The target is a DUF6881 domain-containing protein from Actinomycetes: MEYIRVDWIHELEDEPVTYLSEIGEGRYEIRKVQIFRDGRTEWADAEHETATVGLSEIPFLSLEEIDSQSEFVSSLISAEDFEQAWIRARES

The starting binder is an antibody Fv: VH: EVQLQESGPGLVKPGGSLSLSCAASGFTFSRRSMSWVRQTPERGLEWVAYIGGRGSTTYAPSTVKGRFTVSRDNAKNTLYLQMNSLTSEDTAVYYCAAAADNPFLPFYYWGQGTLVTVSS VL: DIQMTQSPASLSASVGDRVTITCRASENIYYDLAWYQQKPGKSPKLLVYNAAYLLEGVPSRFSGSGSGTDFSLTISSLQPEDFATYYCQHYDVGLYTFGSGTKLEIK

Computed backbone of the complex, before any changes:
């Protein structure tokens, strides 16, 4: 399991500014939390996808590929940090 | 299987208006950012407008000059382009295009294109 | 506004040739560049993203390179199916600019 944070640098009000992803076999995303500029969150897993949040349909890009784009900054996070964000997103 | 299909009236007189639509299937339309891209032999591909899944929009600043409006109806899985004050320079094949699920990749899925002719 | 200057506008080559198509941005765009292939009567197809990364299923004879303002697409050994028009594109959320295209024709 690999846990990735991606910060998305943009001025749009209704797009996420942060993605937190749990990456499983074949680099497929298995859980996601997306965070908006106002702090609102949305979450997804294999059993819960909505009109506004869902899991990646392709293998997740490497941190190097993501960071090569000027609008993204990626980092590894701990499983504990991901789980705390996951629980918080589920509670809202 | 992902499909994007453009449609609309093909012919309009200068100064007129028309609306294009793009029907989407094979993916969750409401989560995808969408764009309109047009093409002529002389100018090649030219991005026209963007709309995010939640409705934020942007437009090519020098190309459309407030004449075009992009919109979407997520309940109908349909993207729209309203084009007003048309000139012969707007004659082109118009494509709808979708990003992948996540913003990291550019125009991943494309429609077949529809011809718009602006002629007297 | 970012301008993308693509060259050459057209190129004639033979099967088996190595060809290089270039794209220049009017300002630093880092690695925010894609390449598309378009065959006559068809819609564009994404080949390369982030300047150098091939989309899954794209043949390894294609390679992208460059950063900043200068980018290239190279086909190491042309195949009959590679005769098409190629476009570069700068992309940033909500702002996209295509190059003018390079038509690759059989000699």
């Amino acid at each position: 399991m690999e846990y990735i944070r991606v910060d998305w640098i943009h001025e749009l009000e209704d797009e996420p500014v942060t993605y937190l992803s749990e990456i499983g076999e074949g680099r497929y995303e298995i859980r996601k939390v997306q965070i908006f500029r106002d702090g609102r969150t949305e979450w997804a897993d294999a059993e819960h996808e909505t009109a506004t949040v869902g899991l990646s349909e392709i293998p997740f890009l490497s941190l190097e590929e993501i960071d090569s784009q000027s609008e993204f900054v990626s980092s590894l996070i701990s499983a504990e940090d991901f789980e705390q964000a996951w629980i918080r997103a589920r509670e809202s | 299987e992902v499909q994007l299909q453009e449609s609309g009236p093909g012919l309009v007189k200068p100064g007129g208006s028309l609306s294009l639509s793009c029907a989407a299937s094979g993916f969750t339309f409401s989560r995808r950012s969408m764009s309109w891209v047009r093409q002529t032999p002389e100018r090649g591909l030219e991005w026209v407008a963007y709309i995010g899944g939640r409705g934020s929009t942007t437009y090519a600043p020098s190309t459309v000059k407030g004449r075009f409006t992009v919109s979407r109806d997520n309940a109908k899985n349909t993207l729209y382009l309203q084009m007003n004050s048309l000139t012969s320079e707007d004659t082109a094949v118009y494509y709808c295009a979708a990003a992948a699920d996540n913003p990291f990749l550019p125009f991943y899925y494309w429609g077949q294109g529809t011809l718009v002719t602006v002629s007297s | 506004d970012i301008q993308m200057t693509q060259s050459p506008a057209s190129l004639s080559a033979s099967v088996g040739d190595r060809v290089t198509i270039t794209c220049r941005a009017s300002e630093n765009i880092y690695y925010d560049l894609a390449w598309y292939q378009q065959k006559p009567g068809k819609s564009p197809k994404l080949l390369v993203y982030n300047a150098a990364y091939l989309l899954e299923g794209v043949p390894s004879r294609f390679s992208g390179s460059g950063s900043g303002t200068d980018f290239s697409l190279t086909i190491s050994s042309l195949q009959p199916e590679d005769f098409a028009t190629y476009y570069c594109q700068h992309y940033d959320v909500g702002l996209y600019t295509f190059g003018s295209g390079t038509k690759l024709e059989i000699k």

Binder residues are marked HC (heavy chain) or LC (light chain) and numbered sequentially along each chain; unmarked residues are the target's. The site includes a hydrophobic patch (V6, W8, Y19, F60, L61, I66, F72), met by CDR-H3, and an acidic rim (D14, E15, E42, E49, E57, E65, E71). All structures and effects here come from computation, not experiment. Each design is compared with the reference, the best design so far.

We begin with HC P103F in CDR-H3, where the proline rests on W8, Y19 and F72. With this mutation, predicted binding improves. The phenylalanine keeps Y19 and F72, reaches V6, F60 and I66, and hydrogen-bonds to Q69 through its backbone, contacts that HC F104 makes at the start. The larger ring probably fills the patch better. In CDR-H1, HC T28 gains hydrogen bonds to E57 and HC R31 a salt bridge to E49. This design becomes the reference.

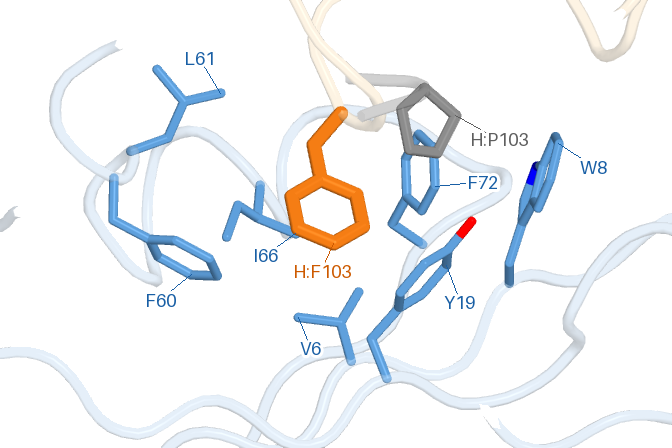
HC P103F beside V6, Y19, F60, I66 and F72, with the old side chain gray, the new one orange and target residues blue. Here and below, any dashes link polar atoms that lie close in one sampled model; some don't hold up in repeat predictions, and the text doesn't count them.

Next come HC S56R, HC F103P and LC Y53F. The CDR-H2 serine hydrogen-bonds to E15, the phenylalanine occupies the patch, and the CDR-L2 tyrosine lies against E65. Once these mutations are made, the modelled interaction is undermined. HC R56 lies on L12 and LC F53 on E64 and E65, while HC P103 only grazes Q69. Losing the ring's packing is the likeliest cause, though the mutations are not separated.

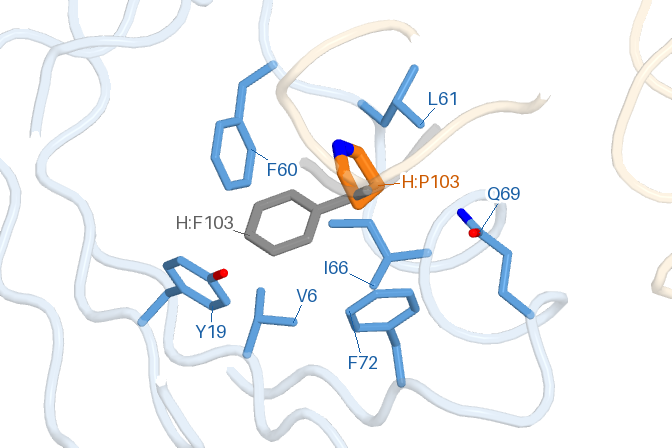
HC F103P among V6, Y19, F60, I66, Q69 and F72.

Consider HC R54I, HC D101T and LC D32S. The CDR-H2 arginine forms a salt bridge with E42 and packs against D14, E15, F36 and T52. The heavy-chain aspartate hydrogen-bonds to S56 and touches I58; the CDR-L1 aspartate hydrogen-bonds to S70. Applied together, these mutations yield a far looser predicted binder. HC I54 keeps the packing but loses the salt bridge, HC T101 loses the bond to S56, and LC S32 holds only the backbone of S70. These polar losses plausibly add up.

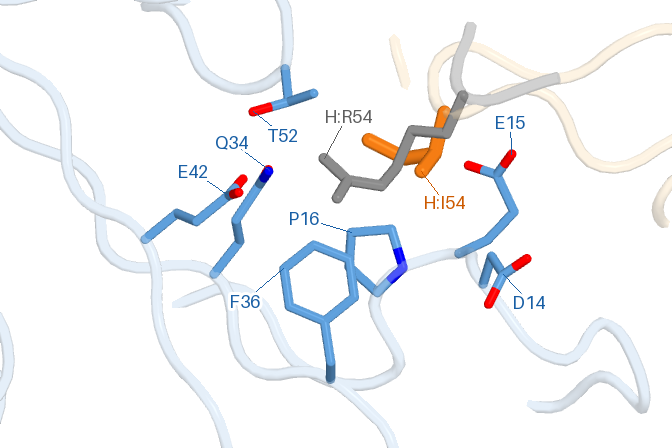
HC R54I near D14, E15, F36, E42 and T52.

HC S56G removes the hydroxyl that bonds to E15. With this mutation, predicted binding holds steady. The glycine makes no lasting contact, so that bond seems to be worth little, perhaps because water can replace it. The reference stays.

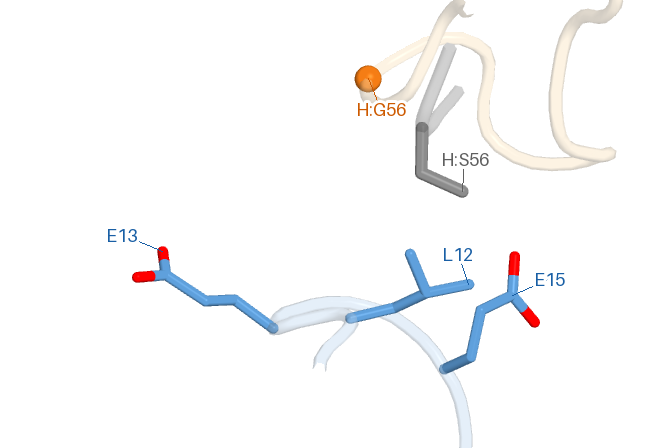
HC S56G beside L12, E13 and E15.

HC S56L replaces the same serine, paired with HC A100I at a CDR-H3 alanine that only brushes I58. Once both are made, the computed interaction is preserved at about the reference's level. HC L56 packs against L12 and HC I100 against I58, so added hydrophobic contact need not bring a gain. Neither is kept.

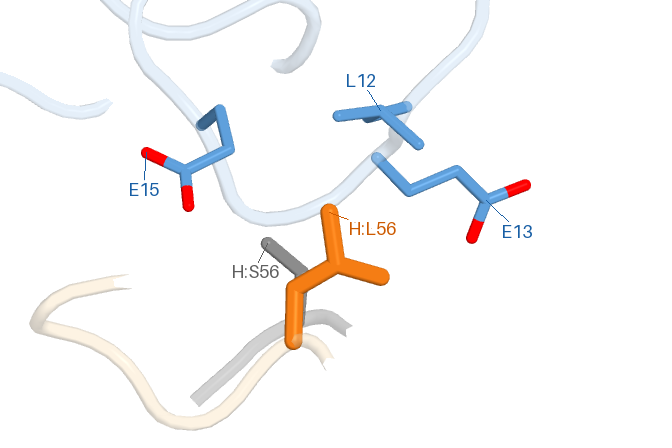
HC S56L beside L12, E13 and E15.

HC F103T acts alone on the ring that contacts V6, Y19, F60, I66 and F72. Applied to the reference, it yields a much looser binder in the prediction. The threonine merely skims Q69, and although HC F104 picks up F72, that does not compensate. A small, polar side chain apparently cannot fill this patch.

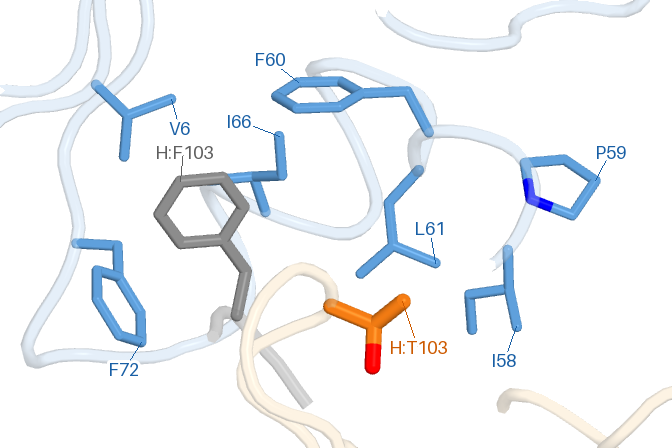
HC F103T with V6, F60, L61, I66 and F72.

Now take HC Y50F, LC Y30G and LC D92E. The CDR-H2 tyrosine grazes L12, the CDR-L1 tyrosine packs against S70, and the CDR-L3 aspartate sits near the like charge of E71. With these mutations, predicted binding improves. HC F50 and LC G30 make no stable contact, LC E92 just brushes E71, and LC V93 gains packing against W8. The contacts offer no clear explanation: repulsion may ease, but LC E92 lies close to E71 in later models. All three enter the reference.

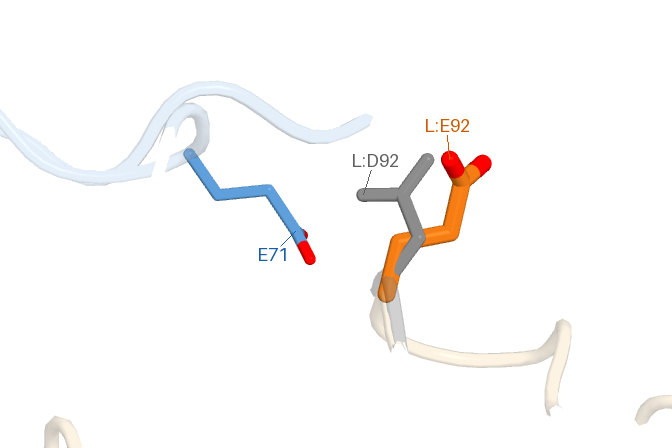
LC D92E next to E71.

Another design combines HC F103P, LC Y31K and LC E92S. The phenylalanine sits in the patch, the CDR-L1 tyrosine rests on S68, and the glutamate is at the edge of E71. Once these are made, the predicted interaction is undermined. LC K31 and LC S92 keep their predecessors' contacts. HC P103 touches W8, Y19 and F72, while HC F104 takes over V6 and F60. That arrangement resembles the start and probably fills the patch less well.

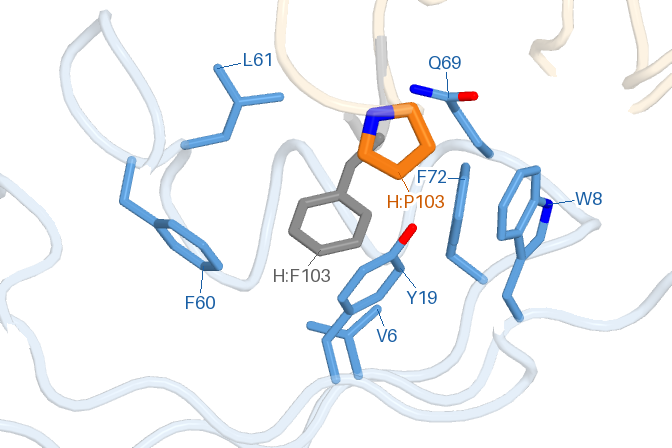
HC F103P among V6, W8, Y19, F60 and F72.

HC N102T, HC F103P and LC Y53F follow. The CDR-H3 asparagine lightly touches Y19 and K32, its neighbor fills the patch, and the tyrosine lies against E64 and E65, here hydrogen-bonding to E64. Applied to this binder, the mutations yield a far looser modelled complex. HC T102 has no steady contact, HC P103 keeps only F72, and LC F53 only E65. The poorly covered patch is the probable main cost.

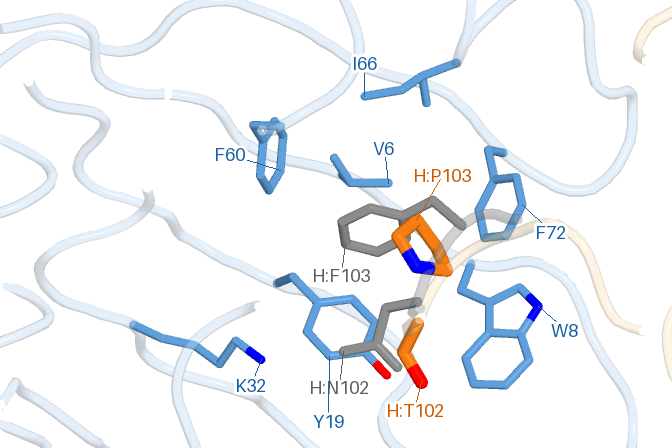
HC F103P and HC N102T near V6, Y19, K32, F60, I66 and F72.

The next pair is HC G52F and HC N102F. The CDR-H2 glycine scarcely reaches E15, and the asparagine only brushes Y19 and K32. With both mutations, computed binding improves. HC F52 packs against W8, L12 and E15, HC F102 against W8, Y19 and F72, and HC R54 gains a salt bridge to E15. The rings likely bury hydrophobic surface that the smaller residues left open, though their separate shares are unknown. This design becomes the reference.

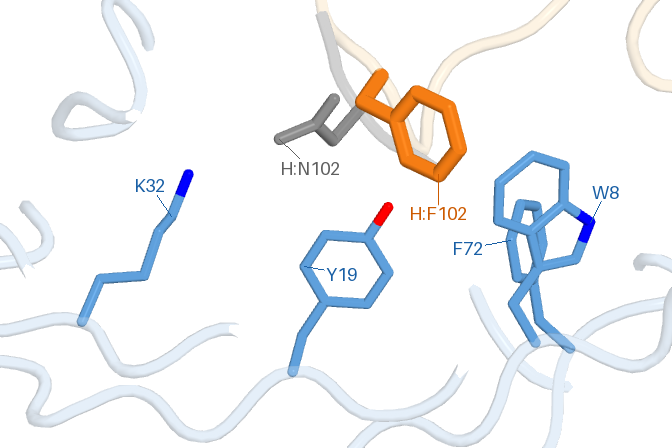
HC N102F with W8, Y19, K32 and F72.

We turn to HC R54D, LC N50S and LC E92D. The arginine forms salt bridges with E15 and E42, the CDR-L2 asparagine bonds to the backbone of E65 and packs against S68 and Q69, and the glutamate lies near E71. Once these are made, the predicted interaction is badly undermined. HC D54 faces the like charge of E15, LC S50 bonds only to S68, and LC D92 remains beside E71. Turning attraction into repulsion at HC 54 is a likely contributor.

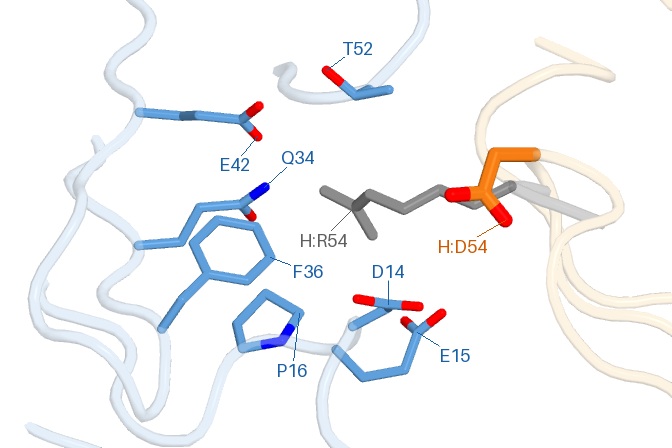
HC R54D near D14, E15, F36, E42 and T52.

HC F102D and HC F103P replace the adjacent rings that together cover V6, W8, Y19, F60, I66 and F72. Applied to the reference, they yield a far looser predicted binder. HC D102 makes no lasting contact, and HC P103 reaches only W8, Y19 and F72. A carboxylate is costly to bury among aromatic residues, which probably compounds the lost packing.

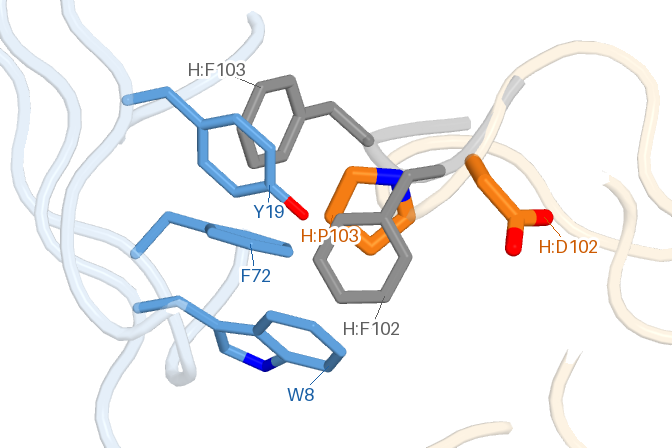
HC F103P and HC F102D beside W8, Y19 and F72, with the old binder overlaid on the new pose.

On the light chain, consider LC N50R, LC Y53D and LC E92H. The asparagine bonds to the backbone of E65, the tyrosine packs against that residue, and the glutamate neighbors E71. With these mutations, modelled binding weakens sharply. LC R50 touches E65 and bonds to S68 but forms no salt bridge, LC D53 puts negative charge beside E65, and LC H92 grazes S70. Repulsion and the lost backbone bond could both matter.

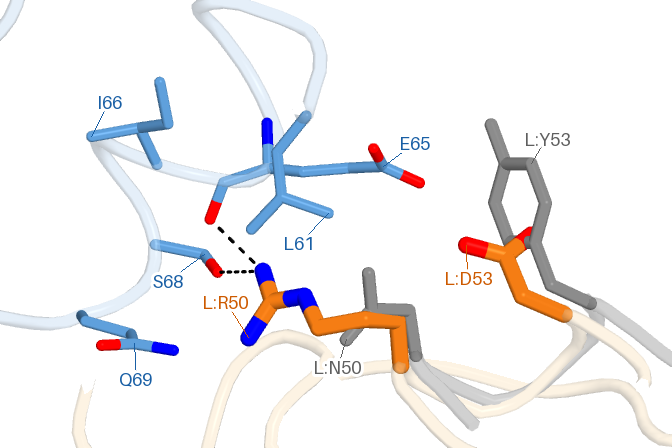
LC N50R and LC Y53D near E65, S68 and Q69, with the old binder overlaid on the new pose.

Next are HC F104V, LC E92H and LC Y96R. The CDR-H3 phenylalanine now packs against L61, the glutamate is near E71, and the CDR-L3 tyrosine has no steady target contact. Once these are made, the computed interaction is undermined. HC V104 still touches L61, LC H92 bonds to S70, and LC R96 makes no stable contact. However, HC F103 loses I66, and LC V93 loses W8 and its backbone bond to E71, suggesting that the changes unsettle neighboring residues.

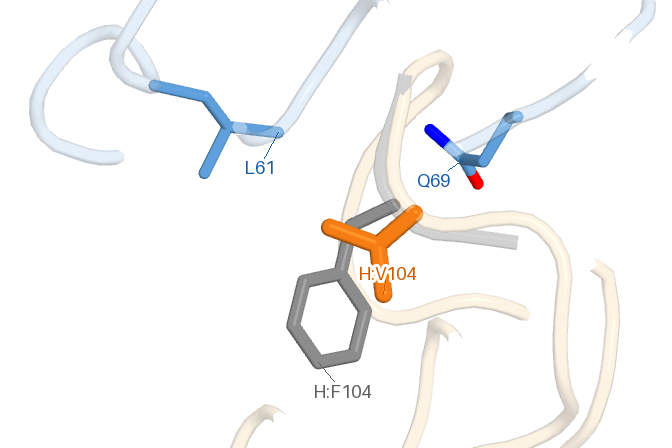
HC F104V beside L61 and Q69.

HC R54S is paired with HC F104V. The arginine bridges to E15 and E42 and packs against F36 and T52, while the phenylalanine rests on L61. Applied to this binder, the pair yields a looser predicted complex. HC V104 retains L61, but HC S54 hardly reaches E15. The missing salt bridges are a plausible cause, although the valine may share the cost.

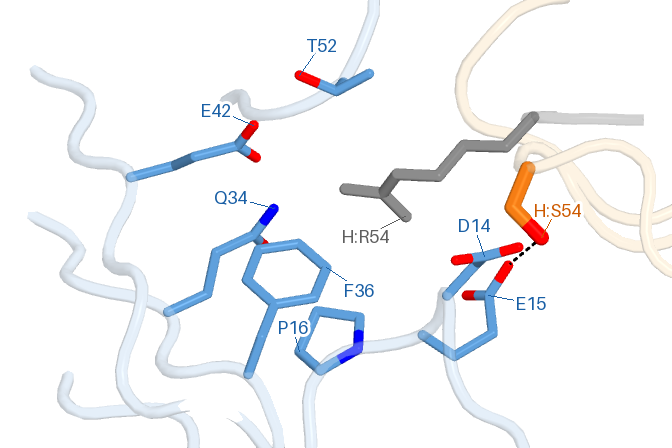
HC R54S near D14, E15, F36, E42 and T52.

The best design overall carries HC Y50F, HC G52F, HC N102F, HC P103F, LC Y30G and LC D92E. Its interface is confidently modelled, and it is predicted to bind far better than the start.

Its sequence is: VH: EVQLQESGPGLVKPGGSLSLSCAASGFTFSRRSMSWVRQTPERGLEWVAFIFGRGSTTYAPSTVKGRFTVSRDNAKNTLYLQMNSLTSEDTAVYYCAAAADFFFLPFYYWGQGTLVTVSS VL: DIQMTQSPASLSASVGDRVTITCRASENIGYDLAWYQQKPGKSPKLLVYNAAYLLEGVPSRFSGSGSGTDFSLTISSLQPEDFATYYCQHYEVGLYTFGSGTKLEIK

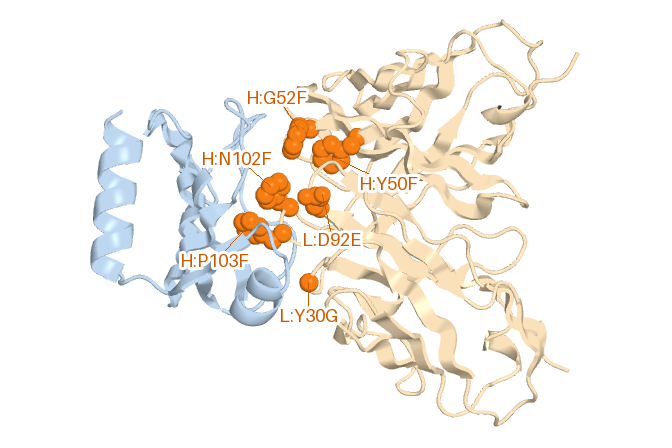
The final complex, with the target pale blue, the binder pale orange and side chains that differ from the start as orange spheres.

For this target, the predictions favor large aromatic side chains over the hydrophobic patch. The clearest case is phenylalanine at HC 103, against V6, Y19, F60, I66 and F72. Phenylalanines at HC 52 and HC 102, favored as a pair, extend the cover to W8 and L12. HC F104 beside L61 seems worth keeping, though it is never changed alone.

At the acidic rim, the predictions favor arginine at HC 54 facing E15 and E42, as every design replacing it fares worse, always with other mutations present. HC R31 and HC R32 also form salt bridges in the rim but are untested. The best design keeps the hydrogen bonds from HC D101 to S56, LC D32 to S70 and LC N50 to E65, while HC 56 appears tolerant. The predictions argue against proline or threonine at HC 103 and, less directly, against aspartate at HC 102 over the patch or at HC 54 and LC 53, where it faces the target's glutamates.